Target, an antitermination protein from Enterobacteriaceae: MLLGYFKIENKKQMDSNVDICDILDDWGAWVVAGNSSIDWQEIADKYKNVVPHGKKSRRQCSNDEGRIIDISILMLERYKQQEYELIVAHFVIGLSLRAIAKQQGCSDGTIRKRLQKALGFLTGYIAITS

Starting design, a 66-residue minibinder: MTDDELLEQMPEFAERIEEAKEKGIDDSFLKGVRAFFEDLLEYFEETGSPEEAEAVRIILKILDSQ

Structure prediction before any mutation:
């Protein structure tokens, strides 16, 4: 029983969008490496002709962290499908927010607001279930 | 998690929220939790899911209570 491993959640209870974005960067690398059960192929196909923004370090989260984050991402997929696409396109595929906005035909401001909604949803789910 | 499984967990969520408020837990926790349930309410209202929407409204009322 590994439910007692929630000590990492305590380290991640910072009220900062920077912290959740760092977590999602590490998760995205973990997903690209083939460790996630999330099926992101449909989104990858949608953006196949978009040039990825240069990614910095590809540090991966742990398997335990990745599985916890995957659960929250699947909630996003169920209830906030546009936000789920944005999270995958940005953090897994590595596209800039501007490139995503161009592909979707919306403003940079619209994409940034959608990102904030996605981050709030994810942090809230993790908070109430941890 | 399915909508039915989520609905089944609503009493536990309510209990955790009431406990957090009683203990004076950080406002950032309550703000994040509110954001999650507000998004759920929007989804359930848009999809015409009245039982789920009502359960979420009860949670949001608890979050707003003193």
């Amino acid at each position: 029983m590994l439910l007692g491993y929630f000590k990492i959640e305590n380290k991640k209870q910072m009220d900062s969008n920077v912290d959740i974005c760092d977590i999602l960067d590490d998760w995205g690398a973990w997903v690209v490496a083939g460790n996630s059960s999330i099926d992101w192929q449909e989104i990858a196909d949608k953006y196949k002709n978009v040039v990825p923004h240069g990614k910095k370090s590809r540090r991966q989260c742990s398997n335990d962290e990745g599985r916890i984050i995957d659960i929250s991402i699947l909630m996003l997929e169920r209830y906030k499908q546009q936000e789920y696409e944005l999270i995958v396109a940005h953090f897994v595929i590595g596209l800039s927010l501007r490139a995503i906005a161009k592909q979707q035909g919306c403003s940079d401001g619209t994409i940034r607001k959608r990102l904030q909604k996605a981050l709030g949803f994810l942090t809230g789910y993790i908070a109430i279930t941890s | 998690m399915t909508d039915d499984e989520l609905l089944e967990q609503m009493p536990e969520f309510a209990e955790r929220i009431e406990e957090a408020k009683e203990k004076g837990i950080d406002d950032s926790f309550l703000k994040g939790v509110r954001a999650f349930f507000e998004d759920l309410l929007e989804y359930f209202e848009e999809t015409g899911s009245p039982e789920e929407a009502e359960a979420v409204r009860i949670i949001l009322k608890i979050l707003d209570s003193q």

The site brings together two helical stretches of the target: one carries M75, R78 and Y79, with K80 just beyond, and the other runs from K117 to T129, near the end of the chain. From the binder's first helix, D3 and L6 meet the former stretch, while F13, R16 and I17 gather around target I128. From its second helix, F36 lies among target M75, F121, G124 and Y125, D39 pairs with target K80 and K117, and L40, Y43 and F44 flank target Y79.

All structures and binding outcomes here come from computational prediction, with nothing measured in an assay. Each round makes one or more swaps in the baseline, the best design up to that point.

Round 1. Judge the M1Y variant: does predicted binding to the target drop?

Result: Yes, it drops. Binder M1, in the opening loop, only grazes target M75 and Y125. Tyrosine makes fuller contact, with M75 and T129, and binder E42 gains a salt bridge to target K80. These added contacts do not explain the decline, and the baseline keeps M1.

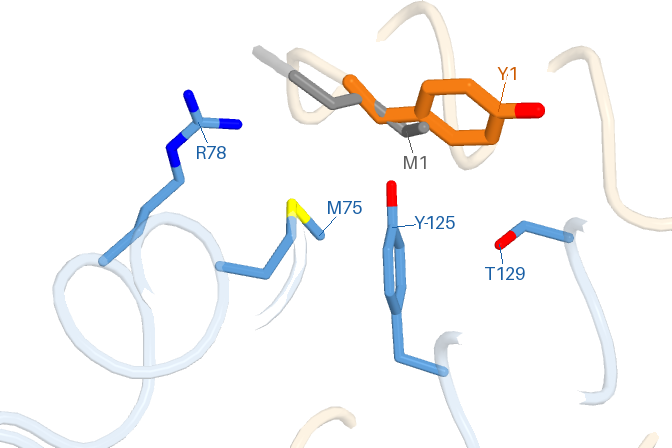
M1Y beside target M75, R78, Y125 and T129, with the old side chain in gray, the new one in orange and target residues in blue. Only one of the repeated predictions is pictured each time, with dashes for its possible hydrogen bonds; only those that persist from model to model count as bonds in the text.

Round 2. You need a binder at least as good as the baseline. Is F36W predicted to clear that bar?

Result: No, it falls far short. Tryptophan keeps the phenylalanine's contacts with target F121, G124 and Y125, but gives up M75 and reaches I128 and T129. Binder D3 no longer rests against target Y79, and L6 leaves target M75. The larger double ring may fit poorly enough to nudge the first helix out of place.

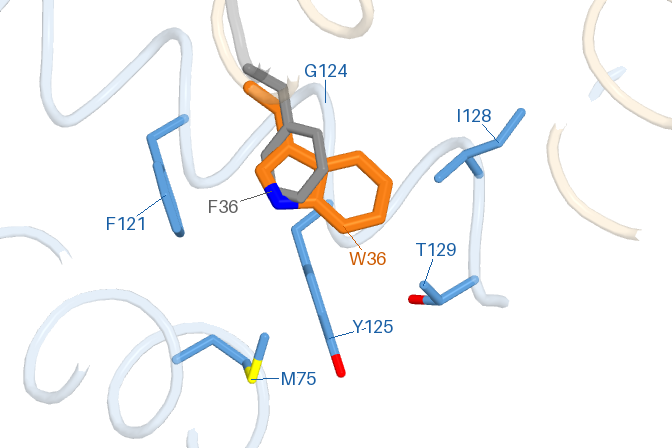
F36W among target M75, F121, G124, Y125, I128 and T129.

Round 3. In what direction, if any, would F13Y, L40V and Y43N together move predicted binding?

Result: Sharply downward. Binder Y13 keeps target I128 but loses T129. V40 and N43 still touch target Y79, though with smaller side chains, and binder D3 and L6 lose their nonpolar contacts in that area. A thinner covering for Y79 is a plausible cause, but the three swaps cannot be judged separately.

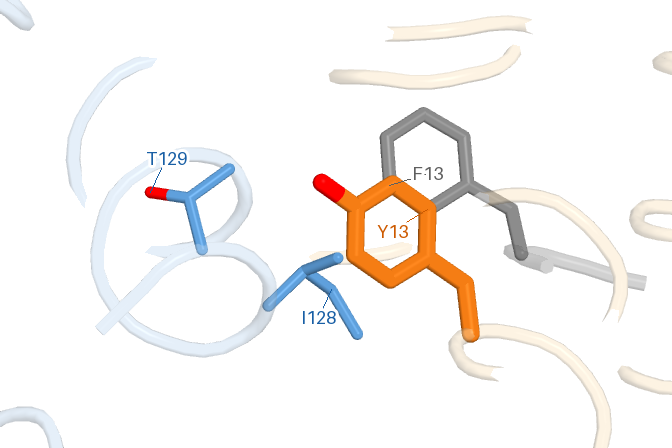
F13Y next to target I128 and T129.

Round 4. Consider T2E, F13H and L40I as one variant: does predicted binding drop?

Result: Yes, steeply. Binder T2 brushes target Y79, whereas glutamate finds no lasting partner. The smaller, more polar H13 holds target I128 but not T129. I40 adds target F121 to its contact with Y79, yet binder D3 and L6 no longer nestle against Y79. Both ends of the first helix's contact patch seem to loosen, with no single swap clearly responsible.

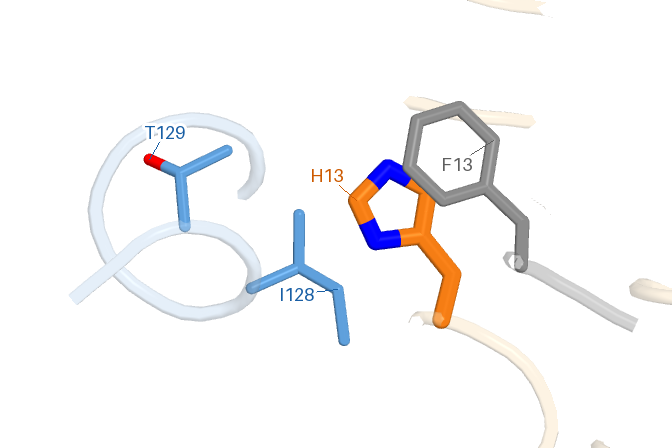
F13H with target I128 and T129.

Round 5. Is a variant with G32A, F36H and Y43L expected to match or beat the baseline?

Result: No, it falls well below. The prediction cannot place this binder reliably, so there are no new contacts to read. In the baseline, binder G32 skims target G120 and G124, F36 sits in the hydrophobic middle of the site, and Y43 lies against target Y79. Added bulk at 32, polarity at 36 or the missing ring at 43 could each contribute.

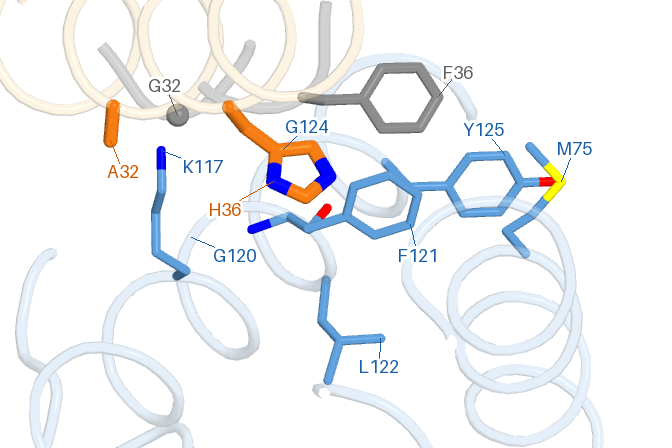
F36H and G32A laid onto the baseline's pose, near target M75, G120, F121, G124 and Y125.

Round 6. Which way, if at all, would F36H alone move predicted binding?

Result: Far downward. Again no trustworthy complex emerges, so this swap is enough by itself to produce a loss like that of round 5. Histidine is flat like phenylalanine, but its ring nitrogens need hydrogen-bond partners. The largely nonpolar surface formed by target M75, F121, G124 and Y125 probably serves them poorly.

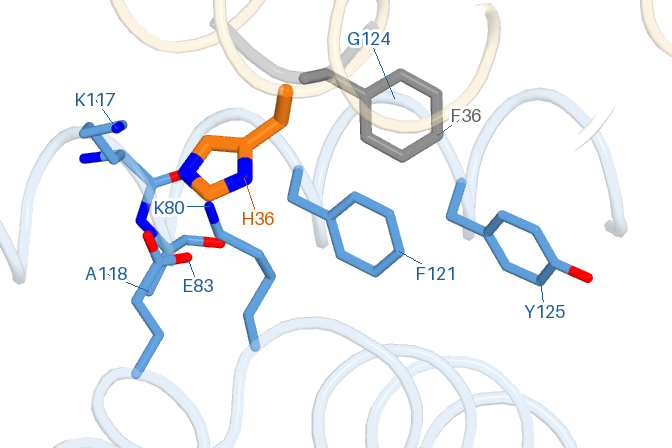
F36H with target K80, E83, K117, F121, G124 and Y125.

Round 7. Judge the D3N variant: does computed binding drop?

Result: Yes, it drops. Binder D3 forms a salt bridge with target R78 and both hydrogen-bonds to and leans against Y79. Asparagine, similar in shape but neutral, keeps only the hydrogen bond. The negative charge therefore seems useful here, and a new contact between binder F37 and target I128 does not make up the difference.

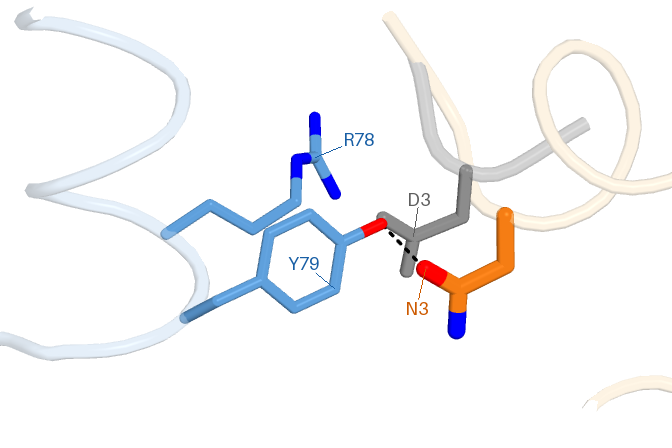
D3N beside target R78 and Y79.

Round 8. With the baseline as the bar, are F13V, S28R and F37V together predicted to clear it?

Result: No, they miss by a wide margin, and the binder's position becomes uncertain. In the baseline, binder F13 covers target I128 and T129, F37 lightly touches I128, and S28 has no consistent target contact. Shrinking two aromatic rings to valines may hollow out the surface around I128 or the binder's own core, although an effect of R28 cannot be excluded.

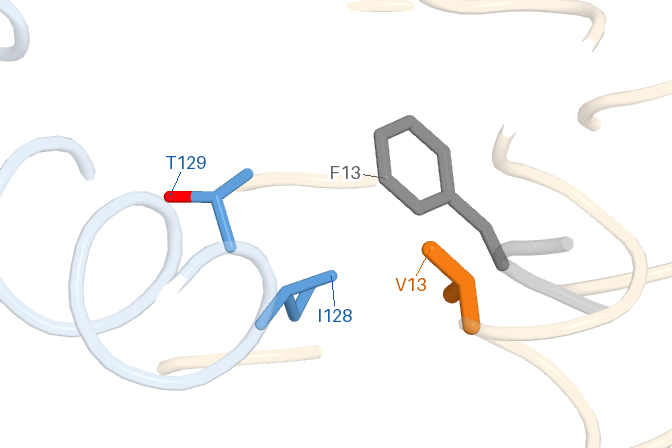
F13V near target I128 and T129.

Round 9. In what direction, if any, would D3G, I17V and V33L move modelled binding?

Result: Downward. Glycine gives up the contacts of binder D3 with target R78 and Y79. V17 no longer reaches target I128, and L33 trades I128 for target F6 and G120. The binder shifts on the target, and its R16 loses hydrogen bonds to the backbone of I128 and S130. Losing the charge at 3 fits round 7, but the looser hold on I128 may matter too.

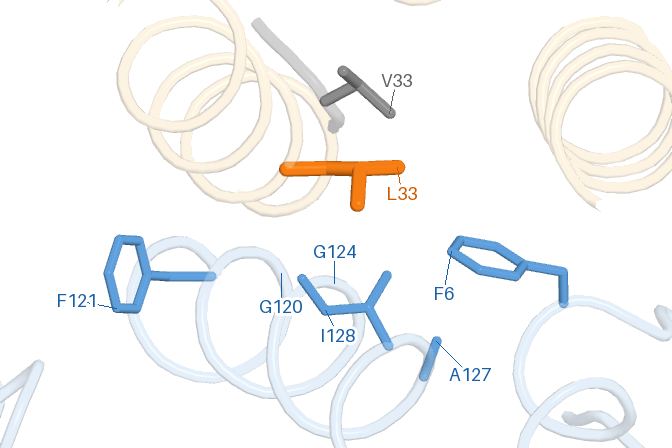
V33L with target F6, G120, F121, G124, A127 and I128.

Round 10. Take T2A, I17L and F36L together: does predicted binding drop?

Result: Yes, heavily, and no dependable binding arrangement is found. The swaps alter binder residues that lie by target Y79, against I128 and in the middle of the site, respectively. Leucine keeps position 36 hydrophobic but lacks the flat ring that lay against target F121 and Y125. That is a reasonable suspect, though it is not tested alone.

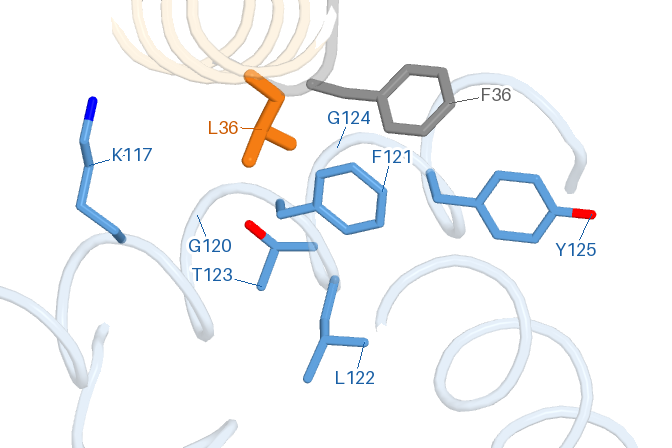
F36L laid onto the baseline's pose, near target G120, F121, G124 and Y125.

Round 11. You want to do at least as well as the baseline. Is F44L predicted to manage it?

Result: No, it falls far short, leaving the complex without a reliable model. Binder F44 is one of the side chains surrounding target Y79, and leucine is nonpolar but shorter and not aromatic. Hydrophobicity alone seems insufficient: the ring may be needed to cradle Y79, to support neighboring binder residues, or both.

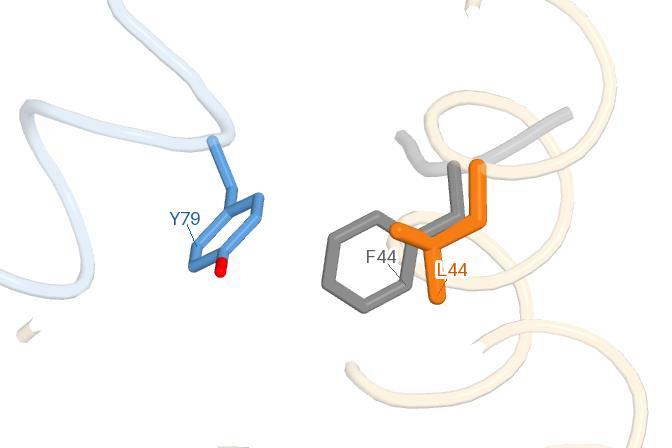
F44L beside target Y79.

Round 12. Where, if anywhere, would F13E, R16M and F36I take predicted binding?

Result: Steeply downward, with no clear placement on the target. Binder E13 puts a charge where a ring covered target I128. M16 cannot supply arginine's side-chain hydrogen bonds to the target backbone, and I36 replaces the central ring with a branched side chain. Any of these could hurt, and their shares are unknown.

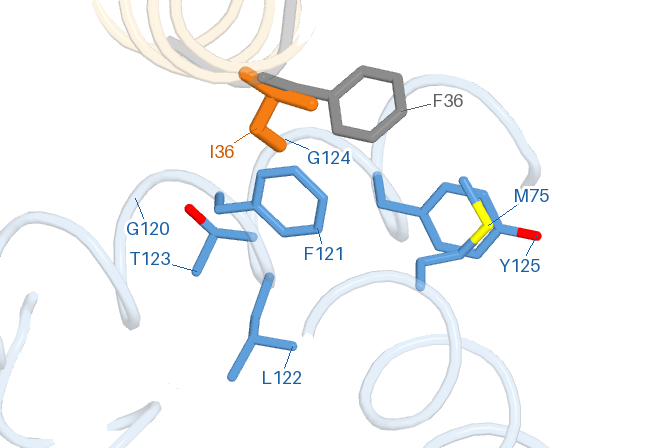
F36I laid onto the baseline's pose, near target M75, F121, G124 and Y125.

Round 13. Judge the R16N variant: is binding predicted to drop?

Result: Yes, it drops. Binder R16 lies along target I128 and hydrogen-bonds to the backbone of I128, T129 and S130. Asparagine keeps the interactions with I128 but loses the others. Arginine's length and its several hydrogen-bond donors appear to suit the exposed backbone where the target helix ends.

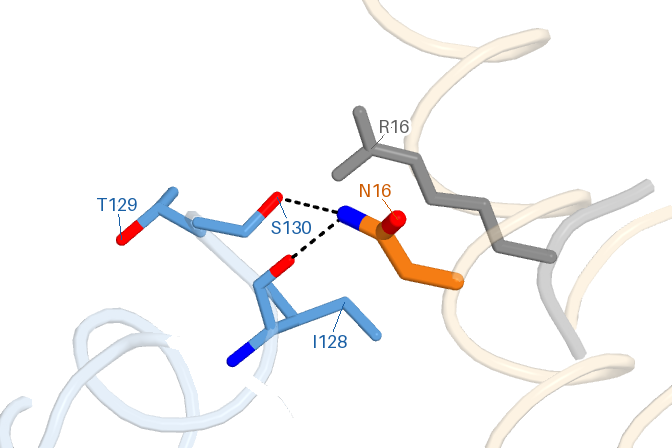
R16N with target I128, T129 and S130.

Round 14. Is the A35V variant expected to clear the bar set by the baseline?

Result: Yes, and it surpasses it. Binder A35 only grazes target G120, while valine settles against both G120 and F121. Glycine has no side chain, so it leaves a hollow on the target helix that valine's extra methyl groups plausibly fill.

The gain comes even though binder D3 stops leaning on target Y79 and V33 leaves target I128. Binder E42 pairs with target K80, but it also does so in the losing variants of rounds 1, 2 and 4, so that bridge is unlikely to be the whole explanation. A35V joins the baseline.

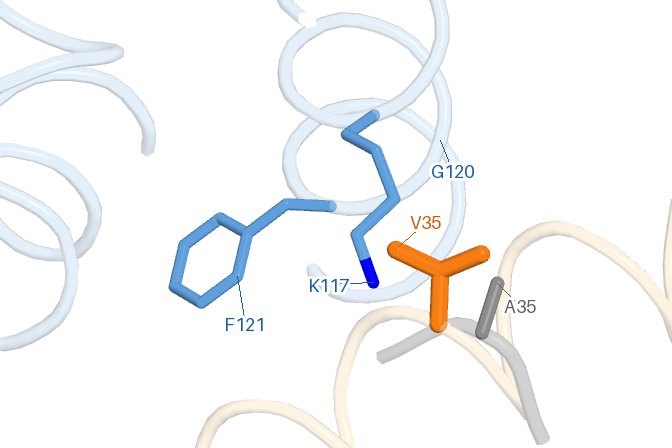
A35V beside target K117, G120 and F121.

Round 15. In what direction, if any, would F13P move predicted binding?

Result: Far downward from the new baseline, and the binder cannot be positioned with any certainty. Proline removes the ring that covers target I128 and T129. It also lacks the backbone NH needed for a helical hydrogen bond, so the loss may reflect a distorted first helix as much as missing contacts.

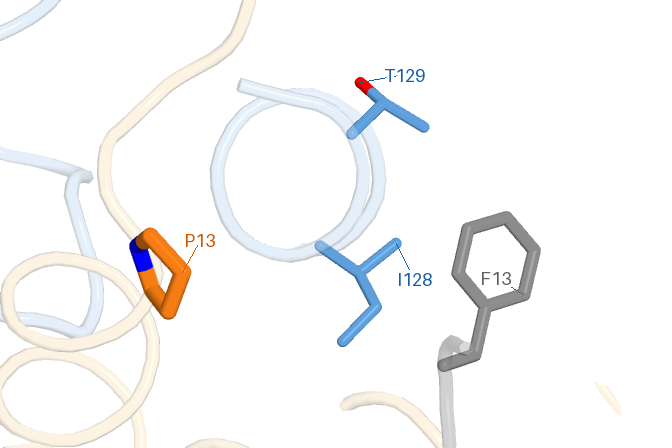
F13P laid onto the baseline's pose, next to target I128 and T129.

Round 16. Assess the F37P variant: does computed binding drop?

Result: Yes, sharply, and again there is no credible model of the complex. In the current baseline, binder F37 rests against target I128. Proline takes away that ring and probably kinks the second helix right beside F36, which could unsettle the contacts along its length.

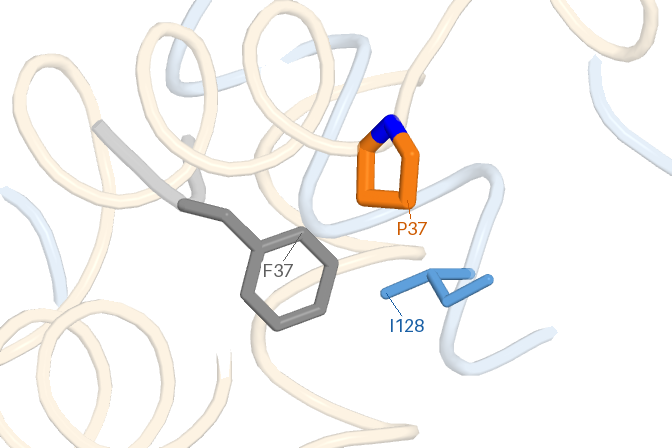
F37P laid onto the baseline's pose, beside target I128.

Round 17. You need a binder no worse than the baseline. Are F13Y, I25V and Y43F together predicted to deliver one?

Result: Yes, and they surpass it. Binder Y13 keeps both target I128 and T129. In the loop between the binder's helices, I25 sits against target I8, whereas V25 only brushes I8 and N10. F43, lacking the tyrosine hydroxyl, keeps target Y79 and adds R78, and binder R16 gains a salt bridge to target E9.

No one swap can take the credit. F13Y is also part of the large loss in round 3, so its success evidently depends on the rest of the design. All three swaps are carried forward.

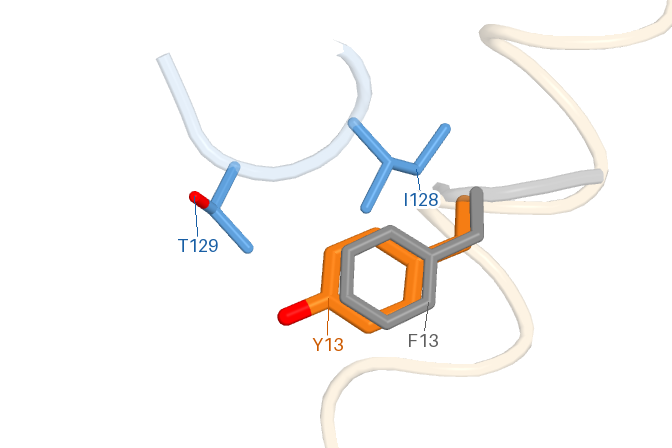
F13Y against target I128 and T129.

The best design overall is the round 17 variant, which carries F13Y, I25V, A35V and Y43F. It is predicted to bind better than the starting design, and its interface is modelled with confidence.

Final design: MTDDELLEQMPEYAERIEEAKEKGVDDSFLKGVRVFFEDLLEFFEETGSPEEAEAVRIILKILDSQ

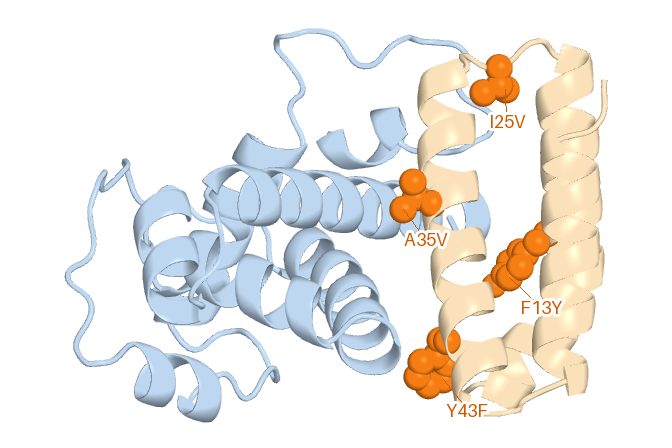
The whole final complex, with the target in pale blue, the binder in pale orange and the side chains that differ from the start as orange spheres.

For this target, the predictions favor a nonpolar, largely aromatic face on the binder's second helix. Phenylalanine at 36 suits the surface around target M75, F121, G124 and Y125, with valine at 35 against G120 and F121. Around target Y79, they favor phenylalanine at 44, and the best design adds leucine at 40 and phenylalanine at 43. Target I128 is best covered by an aromatic ring at 13 together with I17 and F37, though the evidence there comes from combined swaps and prolines.

At the edges, the predictions favor aspartate at 3 facing target R78, and arginine at 16 reaching the backbone at the target's end. Binder D39 and E42 complement target K80, and D39 also K117, while F29 meets target Y5, F6 and K12, but none of these three is tested by a swap.

The predictions disfavor a larger or more polar ring at 36, leucine at 44, proline at 13 or 37, and asparagine at 3 or 16. They also warn against adding bulk just to gain contacts: tyrosine at 1 and tryptophan at 36 both reach new target residues, yet both lower predicted binding.